The target was a DUF3253 domain-containing protein from Labrys, with the sequence: MVDKDILEQTALRLITALPVGKTLAPADIAQEIAGKASDQWGPLMQPLRRVAVRLAKEGRLVIYRKGQPADPDDFKGVYRLGPVRMD

The starting antibody Fv, its heavy (HC) and light (LC) chains each numbered sequentially, was: VH: EVQLVESGGDLVKPGGSLKLSCAASGFTVSSHWMSWVRQTPDKRLEWVATIDPDGNETYYPDTVKGRFTISRDNAKNTLYLQMSSLKSEDTAMYYCTRSGDPKTSSVYFMQYWGQGTSVTVSS VL: NIMMTQSPSSLAVSAGEKVTMNCKSSQSDSDGSGSTKMLAWYQQKPGQSPKLLIYWAKKRASGVPDRFTGSGSGTDFTLTISSVQTEDLAVYYCHQAFVGFRLTFGGGTKLEIK

Predicted complex (target, then binder):
């Protein structure tokens, strides 16, 4: 069971390192923590979604669906994460 | 209750400078995204500045970048807008705004507005 | 850069009538940079400051009556007032929040009550 603080810290670190205009797949965050084996990173995906929703509600990142910012209270399916960008 | 009270609006000449203040109560200015939005005489609304909660990042449109500076004083719980090189097109009512809350997923939106302070740039 | 175009610029209706006003962004970009899902509606009554009415395109802010409904997606958004009240006399602004778009307001729709 990975600590939610590790999930948060890793997500924010990787988002900060993104090239301008890019987003991050949640699996990339899970793989950064647990390695490339799907049985190791796969179990992180559900708790990571909960962390991402909380961070988006706090204004620390943005959840994207099909290239568009999504309401953290109202989205389904494949998503990506990006930085808060004002410019 | 959240309150925002702007002050410091005045009549100034082109090329002049002015510092606006926004006294905040009911919250701490370092806990929220805060912005300045102006309303020009034709009633259009224009965003002019934003500061993040940590105070590490500030944001401006090209129309004011380099001339306006958003800042805050946490001890006084006050937001500022320092304006320089003022132009006639900067004439507007200037509003202080605060972001919404995580509970309602409204942090990216301007939920609280002050009453505004009037700036006139005229010869 | 995204422009927000509102229509109509003004309208007058009788109390109790249904009102629809529109907001269109100049472009929705496939990479997400042009998105307007971070769309808000603000109400500004005469002599008052703007007030947040709708956010995330369709969520009502606290204290906003359920006669106000936001809808739409992509580039086209609508504010509907199902039964206009006399206190709804205001200018209504749409606003696209950030994510590479510079915080942009529409030009407003002035609602008058006959």
């Amino acid at each position: 069971m990975v600590d939610k603080d590790i999930l948060e810290q890793t997500a924010l670190r990787l988002i900060t390192a993104l090239p301008v205009g890019k987003t991050l797949a949640p699996a990339d965050i899970a793989q950064e923590i647990a390695g490339k084996a799907s049985d190791q990173w796969g179990p992180l995906m559900q708790p990571l979604r909960r962390v991402a929703v909380r961070l988006a509600k706090e204004g620390r990142l943005v959840i994207y669906r099909k290239g568009q910012p999504a309401d953290p209270d109202d989205f389904k399916g494949v998503y990506r994460l990006g930085p808060v960008r004002m410019d | 209750e959240v309150q925002l009270v702007e002050s410091g609006g005045d009549l100034v000449k082109p090329g002049g400078s002015l510092k606006l203040s926004c006294a905040a109560s009911g919250f701490t200015v370092s806990s929220h995204w805060m912005s300045w939005v102006r309303q020009t005489p034709d009633k259009r609304l224009e965003w002019v500045a934003t500061i993040d909660p940590d105070g590490n990042e500030t944001y401006y449109p090209d129309t004011v970048k380099g001339r306006f500076t958003i800042s805050r004083d946490n001890a006084k719980n006050t937001l500022y807008l320092q304006m320089s090189s003022l132009k006639s097109e900067d004439t507007a009512m200037y509003y202080c705004t605060r972001s919404g809350d995580p509970k309602t997923s409204s942090v990216y939106f301007m939920q609280y507005w002050g009453q505004g302070t009037s700036v006139t740039v005229s010869s | 850069n995204i422009m927000m175009t509102q229509s109509p610029s003004s309208l007058a209706v009788s109390a109790g009538e249904k009102v629809t006003m529109n907001c269109k962004s100049s472009q929705s970009d496939s990479d997400g940079s042009g998105s307007t899902k971070m769309l808000a509606w603000y109400q500004q009554k005469p002599g008052q400051s703007p007030k947040l009415l709708i956010y995330w395109a369709k969520k009502r802010a606290s204290g906003v009556p359920d006669r106000f409904t936001g809808s739409g997606s992509g580039t086209d958004f609508t504010l509907t007032i199902s039964s206009v009240q006399t206190e709804d006399l205001a200018v209504y602004y749409c606003h696209q929040a950030f994510v590479g778009f510079r915080l942009t307001f529409g030009g407003g729709t002035k609602l008058e009550i006959k």

All structures and effects on binding described here were predicted by computation, and none was measured in a laboratory.

The first step combined HC V107T and Y108L in CDR-H3 with LC F101G in CDR-L3. The valine had rested against target K57, E58 and G59. The tyrosine had contacted target G59 and V84 and hydrogen-bonded to the L61 backbone, while the phenylalanine had no steady partner. The predicted effect was positive, and all three changes entered the working design. HC T107 hydrogen-bonded to the target backbone at K57 and G59, HC L108 lay against target G59 and V84, and LC G101 grazed target M86. HC W33 also gained a hydrogen bond to the target G59 backbone. Threonine adds a hydroxyl to a valine-like shape, which plausibly suited this exposed backbone, although no single change could be credited.

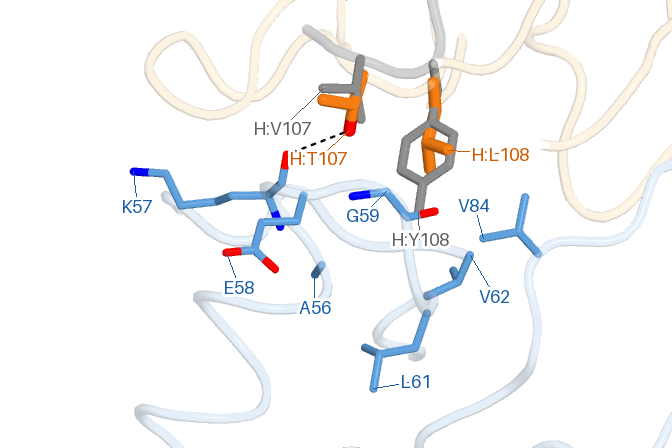
HC Y108L and V107T beside target A56, K57, E58, G59, L61, V62 and V84, with old side chains gray, new ones orange and target residues blue. Here and below, any dashes link polar atoms that lie close in one sampled model; only those that persist from model to model count as bonds in the text.

The second step introduced HC T50Y, LC G32N and LC R102L. HC T50, in CDR-H2, had no stable contact at this stage, the LC G32 backbone hydrogen-bonded to target Q68, and LC R102 brushed target M86. Together the changes had a negative predicted effect and were discarded. The tyrosine reached target M86, but neither new LC residue engaged the target. The lost hydrogen bond may have outweighed the added packing.

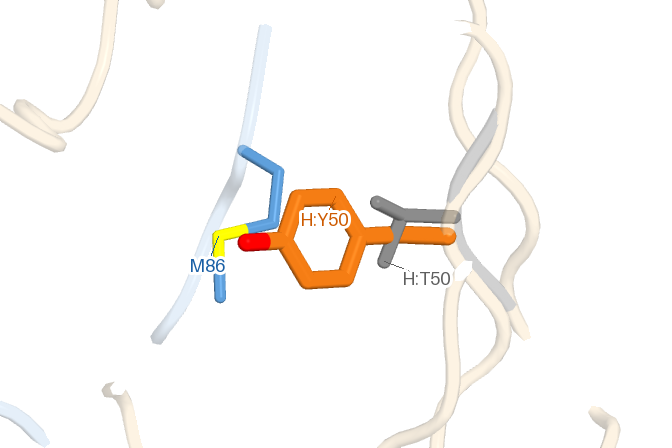
HC T50Y beside target M86.

Next, HC T107L replaced the threonine bonded to the backbone of target K57 and G59. The predicted effect was strongly negative, so threonine stayed. The complex could not be modelled with confidence, leaving the new contacts unknown. Leucine is larger and has no hydroxyl, and it probably fitted this polar site poorly.

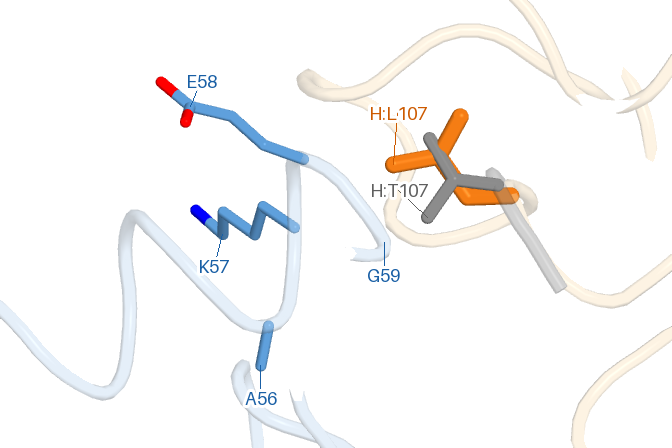
HC T107L with target A56, K57, E58 and G59.

In the fourth step, LC L103P changed a CDR-L3 leucine that had no consistent target contact in the working design. This proved positive in the prediction and was carried forward. The proline packed against target M86, as HC W33 now did, and HC Y59 reached target D87. Its rigid ring may have shaped the loop while offering the methionine a nonpolar surface.

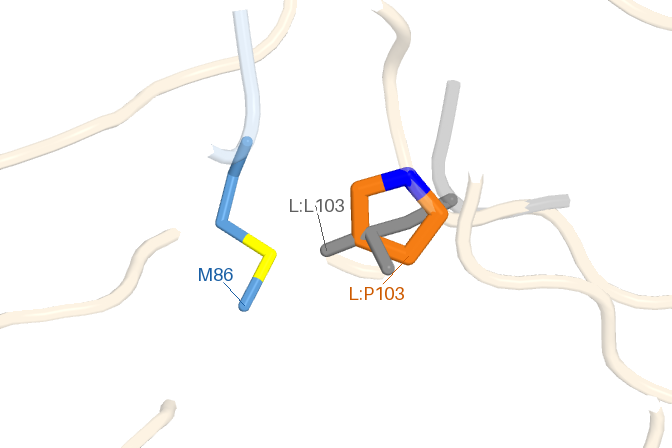
LC L103P beside target M86.

LC S35T then altered a CDR-L1 serine that lightly touched target Q68. The predicted effect was neutral, and serine was retained. Threonine both hydrogen-bonded to and packed against target Q68, but a bond to a flexible polar side chain may have offered little over bonds to water.

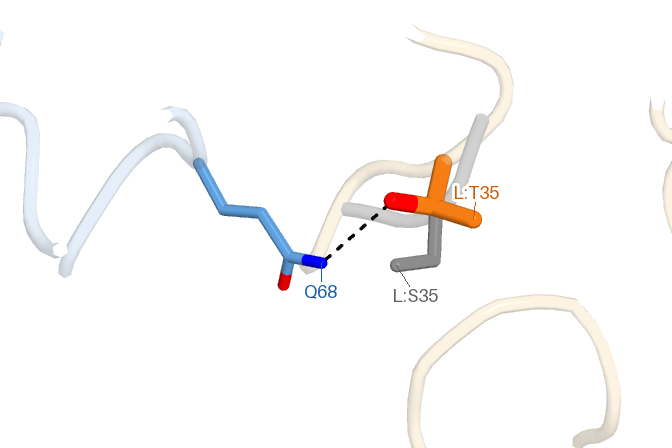
LC S35T beside target Q68.

The sixth step, HC D101T, concerned a CDR-H3 aspartate in marginal contact with target K57. A negative predicted effect kept it out of the working design. The threonine touched that lysine just as lightly, so the contacts did not explain the result, though a longer-range charge attraction may have been lost.

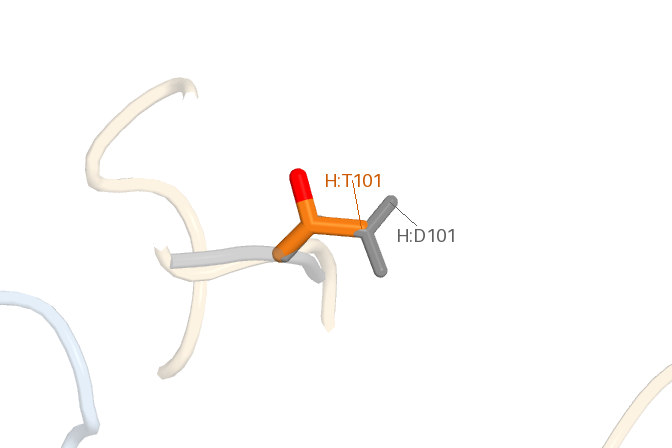
HC D101T, with no target residue near enough to be drawn.

In the same loop, HC S105G removed a serine side chain at a position that hydrogen-bonded to target D73. Its predicted effect was strongly negative, and the serine was kept. Glycine made no lasting contact. The likely cost was the missing bond to the aspartate, perhaps compounded by a more flexible loop.

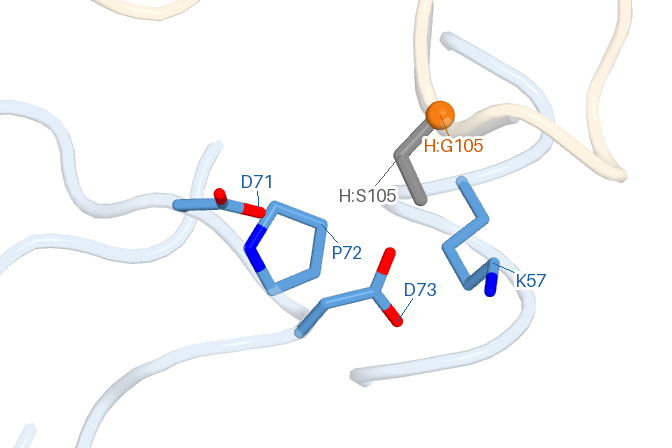
HC S105G with target K57, D71, P72 and D73.

The eighth step was HC W33N in CDR-H1, where tryptophan hydrogen-bonded to the target G59 backbone and covered V84 and M86. The change was dropped after a negative predicted effect. Asparagine held none of these contacts, and HC Y59 lost target D87. The shorter side chain presumably could not span both the backbone and the hydrophobic patch as the indole ring had.

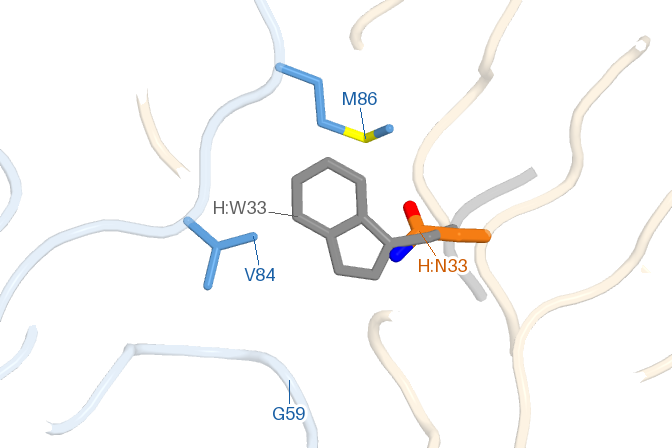
HC W33N with target G59, V84 and M86.

The ninth step paired LC S33G and T36N in CDR-L1, where the serine skimmed target Q68 and the threonine lay against target P69. The pair had a positive predicted effect and joined the working design. LC G33 grazed target K66, and LC N36 contacted both target Q68 and P69. That proline also gained a backbone-to-backbone hydrogen bond with LC K37 and packing from LC F98. The loop seemed to settle more closely against the target, though either change could have been responsible.

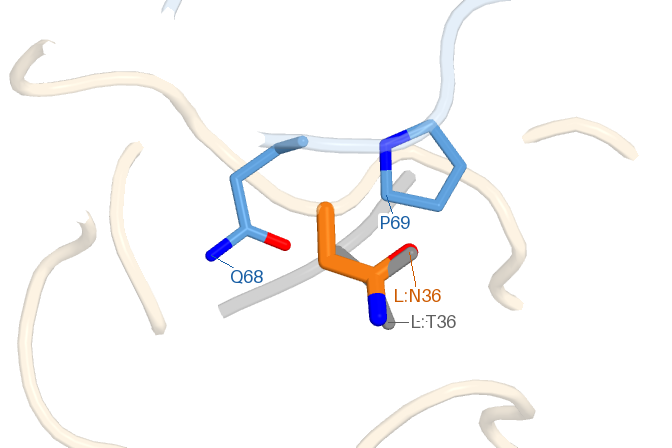
LC T36N beside target Q68 and P69.

LC S30G, M38F and R102P came together in the tenth step. The serine had no regular partner, the CDR-L1 methionine rested on target P69, and the arginine brushed target M86. The predicted effect was strongly negative, and none was adopted. Each replacement had much the same contacts as its predecessor, yet LC N36 and K37 lost their respective packing and hydrogen bond with target P69, and a salt bridge between HC E57 and target R85 disappeared. This suggested an indirect disturbance of neighboring loops.

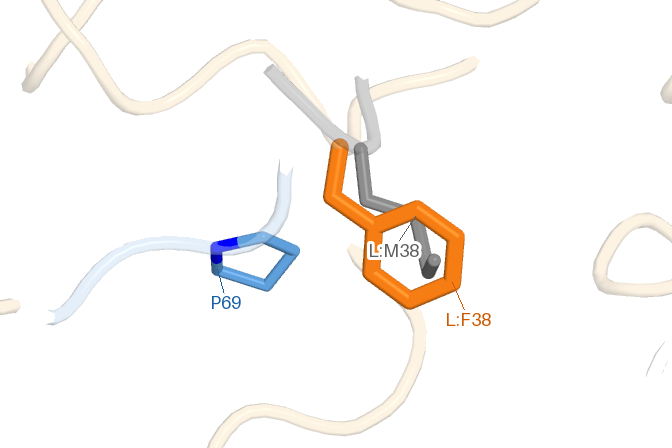
LC M38F beside target P69.

The eleventh step joined HC P53N, in CDR-H2, to LC S30G and M38F. Of the original residues only the methionine had a steady contact, with target P69. Here too the prediction showed a large negative effect, leaving the working design unchanged. The phenylalanine only just reached that proline, and the other two positions stayed unengaged. HC W33 lost its bond to target G59, while HC E57 and Y59 lost target R85, possibly reflecting a shift across the interface.

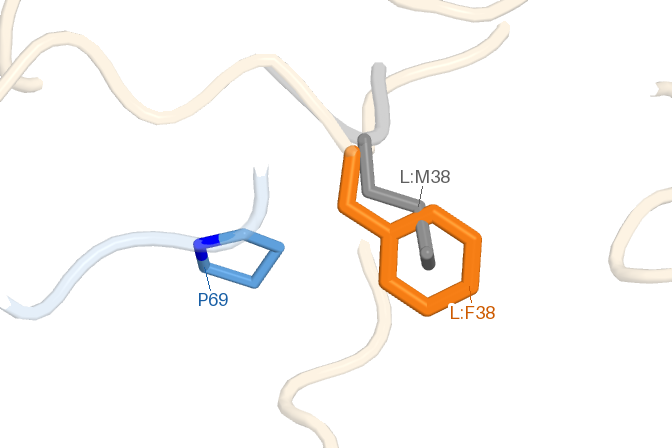
LC M38F and target P69.

In the twelfth step, LC M38F, at the contact with target P69, accompanied HC Q111A, at a CDR-H3 position with no steady partner. The predicted effect was negative, and both were set aside. The phenylalanine kept the proline contact, and the alanine made none. HC T50 and LC F98 gained target M86, but the latter left target V62 and P69, and the HC E57 salt bridge was lost. The rearranged packing apparently did not repay these losses.

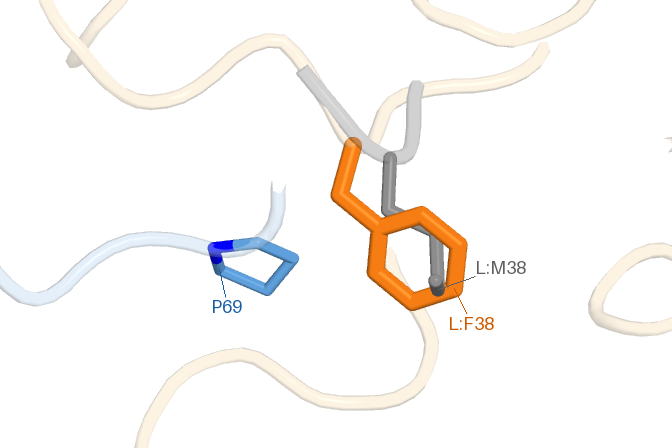
LC M38F shown with target P69.

The thirteenth step made LC Q27S and P103I, replacing a glutamine that skimmed target Q68 and the proline against target M86. With a strongly negative predicted effect, the pair was rejected. Neither new residue held a contact. Packing of HC W47 on target M86 and of HC T107 on target K57 also vanished, along with the HC E57 salt bridge. Since proline had already outperformed leucine, its removal was the likelier cause, although this step did not isolate it.

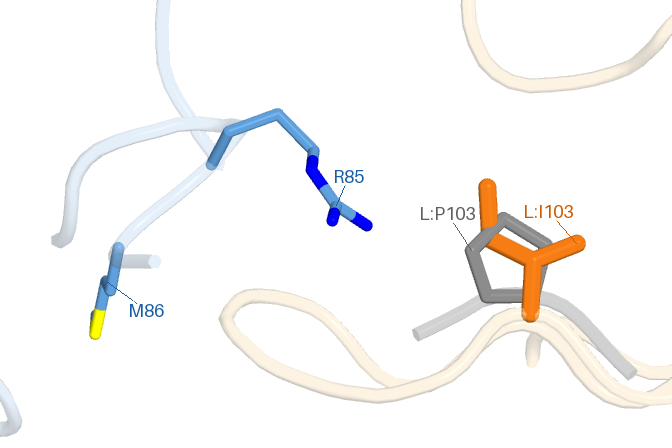
LC P103I with target R85 and M86.

HC H32Y followed, at a CDR-H1 histidine without a stable target contact. The effect was predicted to be about neutral, and histidine remained. Tyrosine likewise found no partner, which probably explained the tolerance, even though HC T107 no longer packed against target K57.

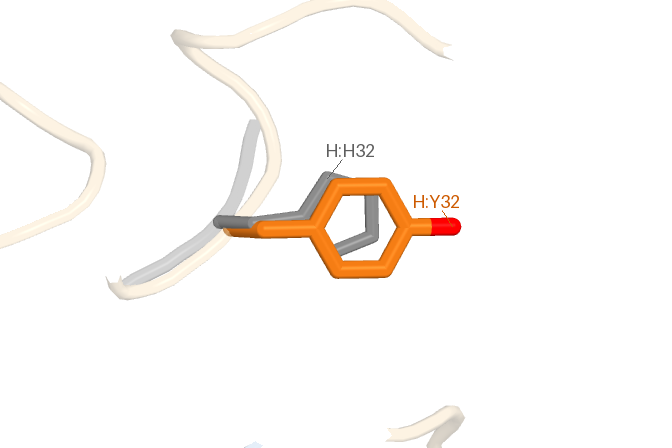
HC H32Y, with no target residue within drawing distance.

The fifteenth step tested LC R102P alone, at the arginine that brushed target M86. The predicted effect was negative, so arginine stayed. Proline kept that faint contact, but the HC E57 salt bridge, LC N36 packing on target Q68 and the LC K37 bond to target P69 were lost. A backbone constraint that helped at LC 103 may have distorted CDR-L3 one position earlier.

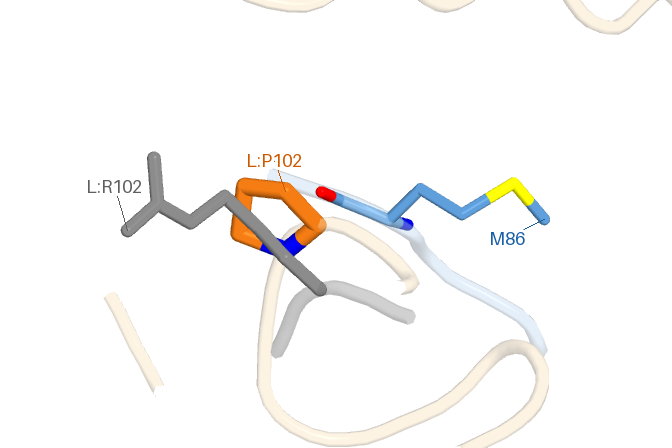
LC R102P beside target M86.

The sixteenth step combined HC P53N, where proline had no steady partner, with LC M38F and R102P, where the old residues met target P69 and, faintly, M86. This set was negative in predicted effect and was not retained. The asparagine remained unengaged, the phenylalanine lay on target P69, and the new proline grazed target M86 and D87. Loss of the HC E57 salt bridge and of HC T107 packing on target K57 may have contributed.

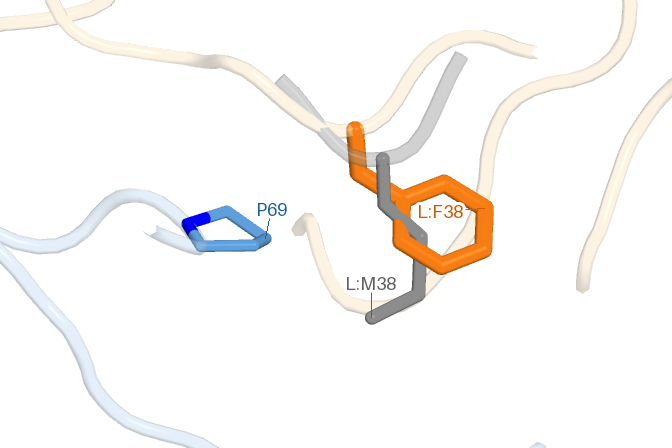
LC M38F next to target P69.

In the seventeenth step, LC M38F alone replaced the methionine resting on target P69. The predicted effect was strongly negative, and methionine was kept. Phenylalanine contacted target V62 as well as P69, and HC T50 and LC F98 gained target M86. However, HC E57 and Y59 lost target R85, and LC K37 lost its backbone bond to target P69. The rigid ring probably displaced the target where flexible methionine had accommodated it. Every variant containing this change had fared worse and lacked the salt bridge, though the contacts did not explain why the penalty varied.

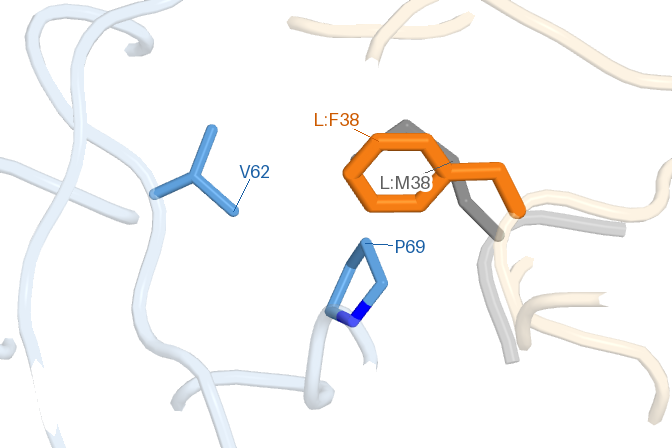
LC M38F with target V62 and P69.

The best design was therefore the working design from the ninth step, carrying HC V107T and Y108L with LC S33G, T36N, F101G and L103P. Relative to the start, the predicted effect was strongly positive, and the interface was modelled with confidence.

Its sequence was: VH: EVQLVESGGDLVKPGGSLKLSCAASGFTVSSHWMSWVRQTPDKRLEWVATIDPDGNETYYPDTVKGRFTISRDNAKNTLYLQMSSLKSEDTAMYYCTRSGDPKTSSTLFMQYWGQGTSVTVSS VL: NIMMTQSPSSLAVSAGEKVTMNCKSSQSDSDGGGSNKMLAWYQQKPGQSPKLLIYWAKKRASGVPDRFTGSGSGTDFTLTISSVQTEDLAVYYCHQAFVGGRPTFGGGTKLEIK

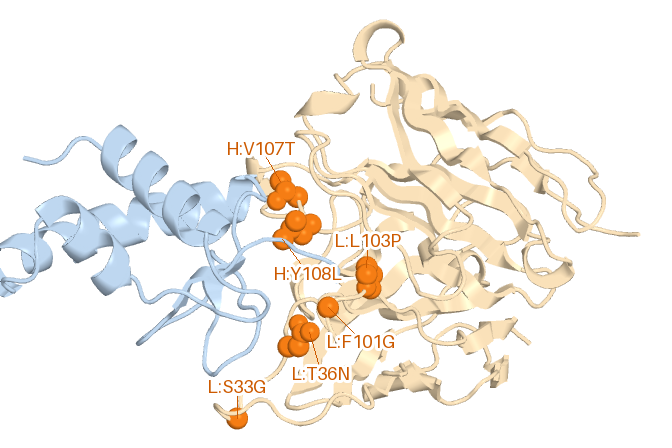
The whole final complex, with the target pale blue, the binder pale orange and side chains that differ from the start as orange spheres.

Overall, the predictions favored small hydroxyl-bearing residues in CDR-H3, with threonine at HC 107 for the backbone of target K57 and G59 and serine at HC 105 for target D73, alongside aspartate at HC 101. Around target V84 and M86 they favored tryptophan at HC 33 and proline at LC 103, accompanied by nonpolar contacts from HC W47, Y59 and L108 and LC F98. Target Q68 and P69 were best served by a CDR-L1 with LC G33, N36 and a flexible M38. The best model also placed LC W56 along target P69 to P72 and paired HC E57 with target R85, LC K58 with target D74, and LC K59 with target D71 and D73, although these binder positions were never varied. The predictions disfavored leucine at HC 107, glycine at HC 105, asparagine at HC 33, phenylalanine at LC 38 and proline at LC 102, and they generally did not reward extra packing that came with a net loss of hydrogen bonds or salt bridges.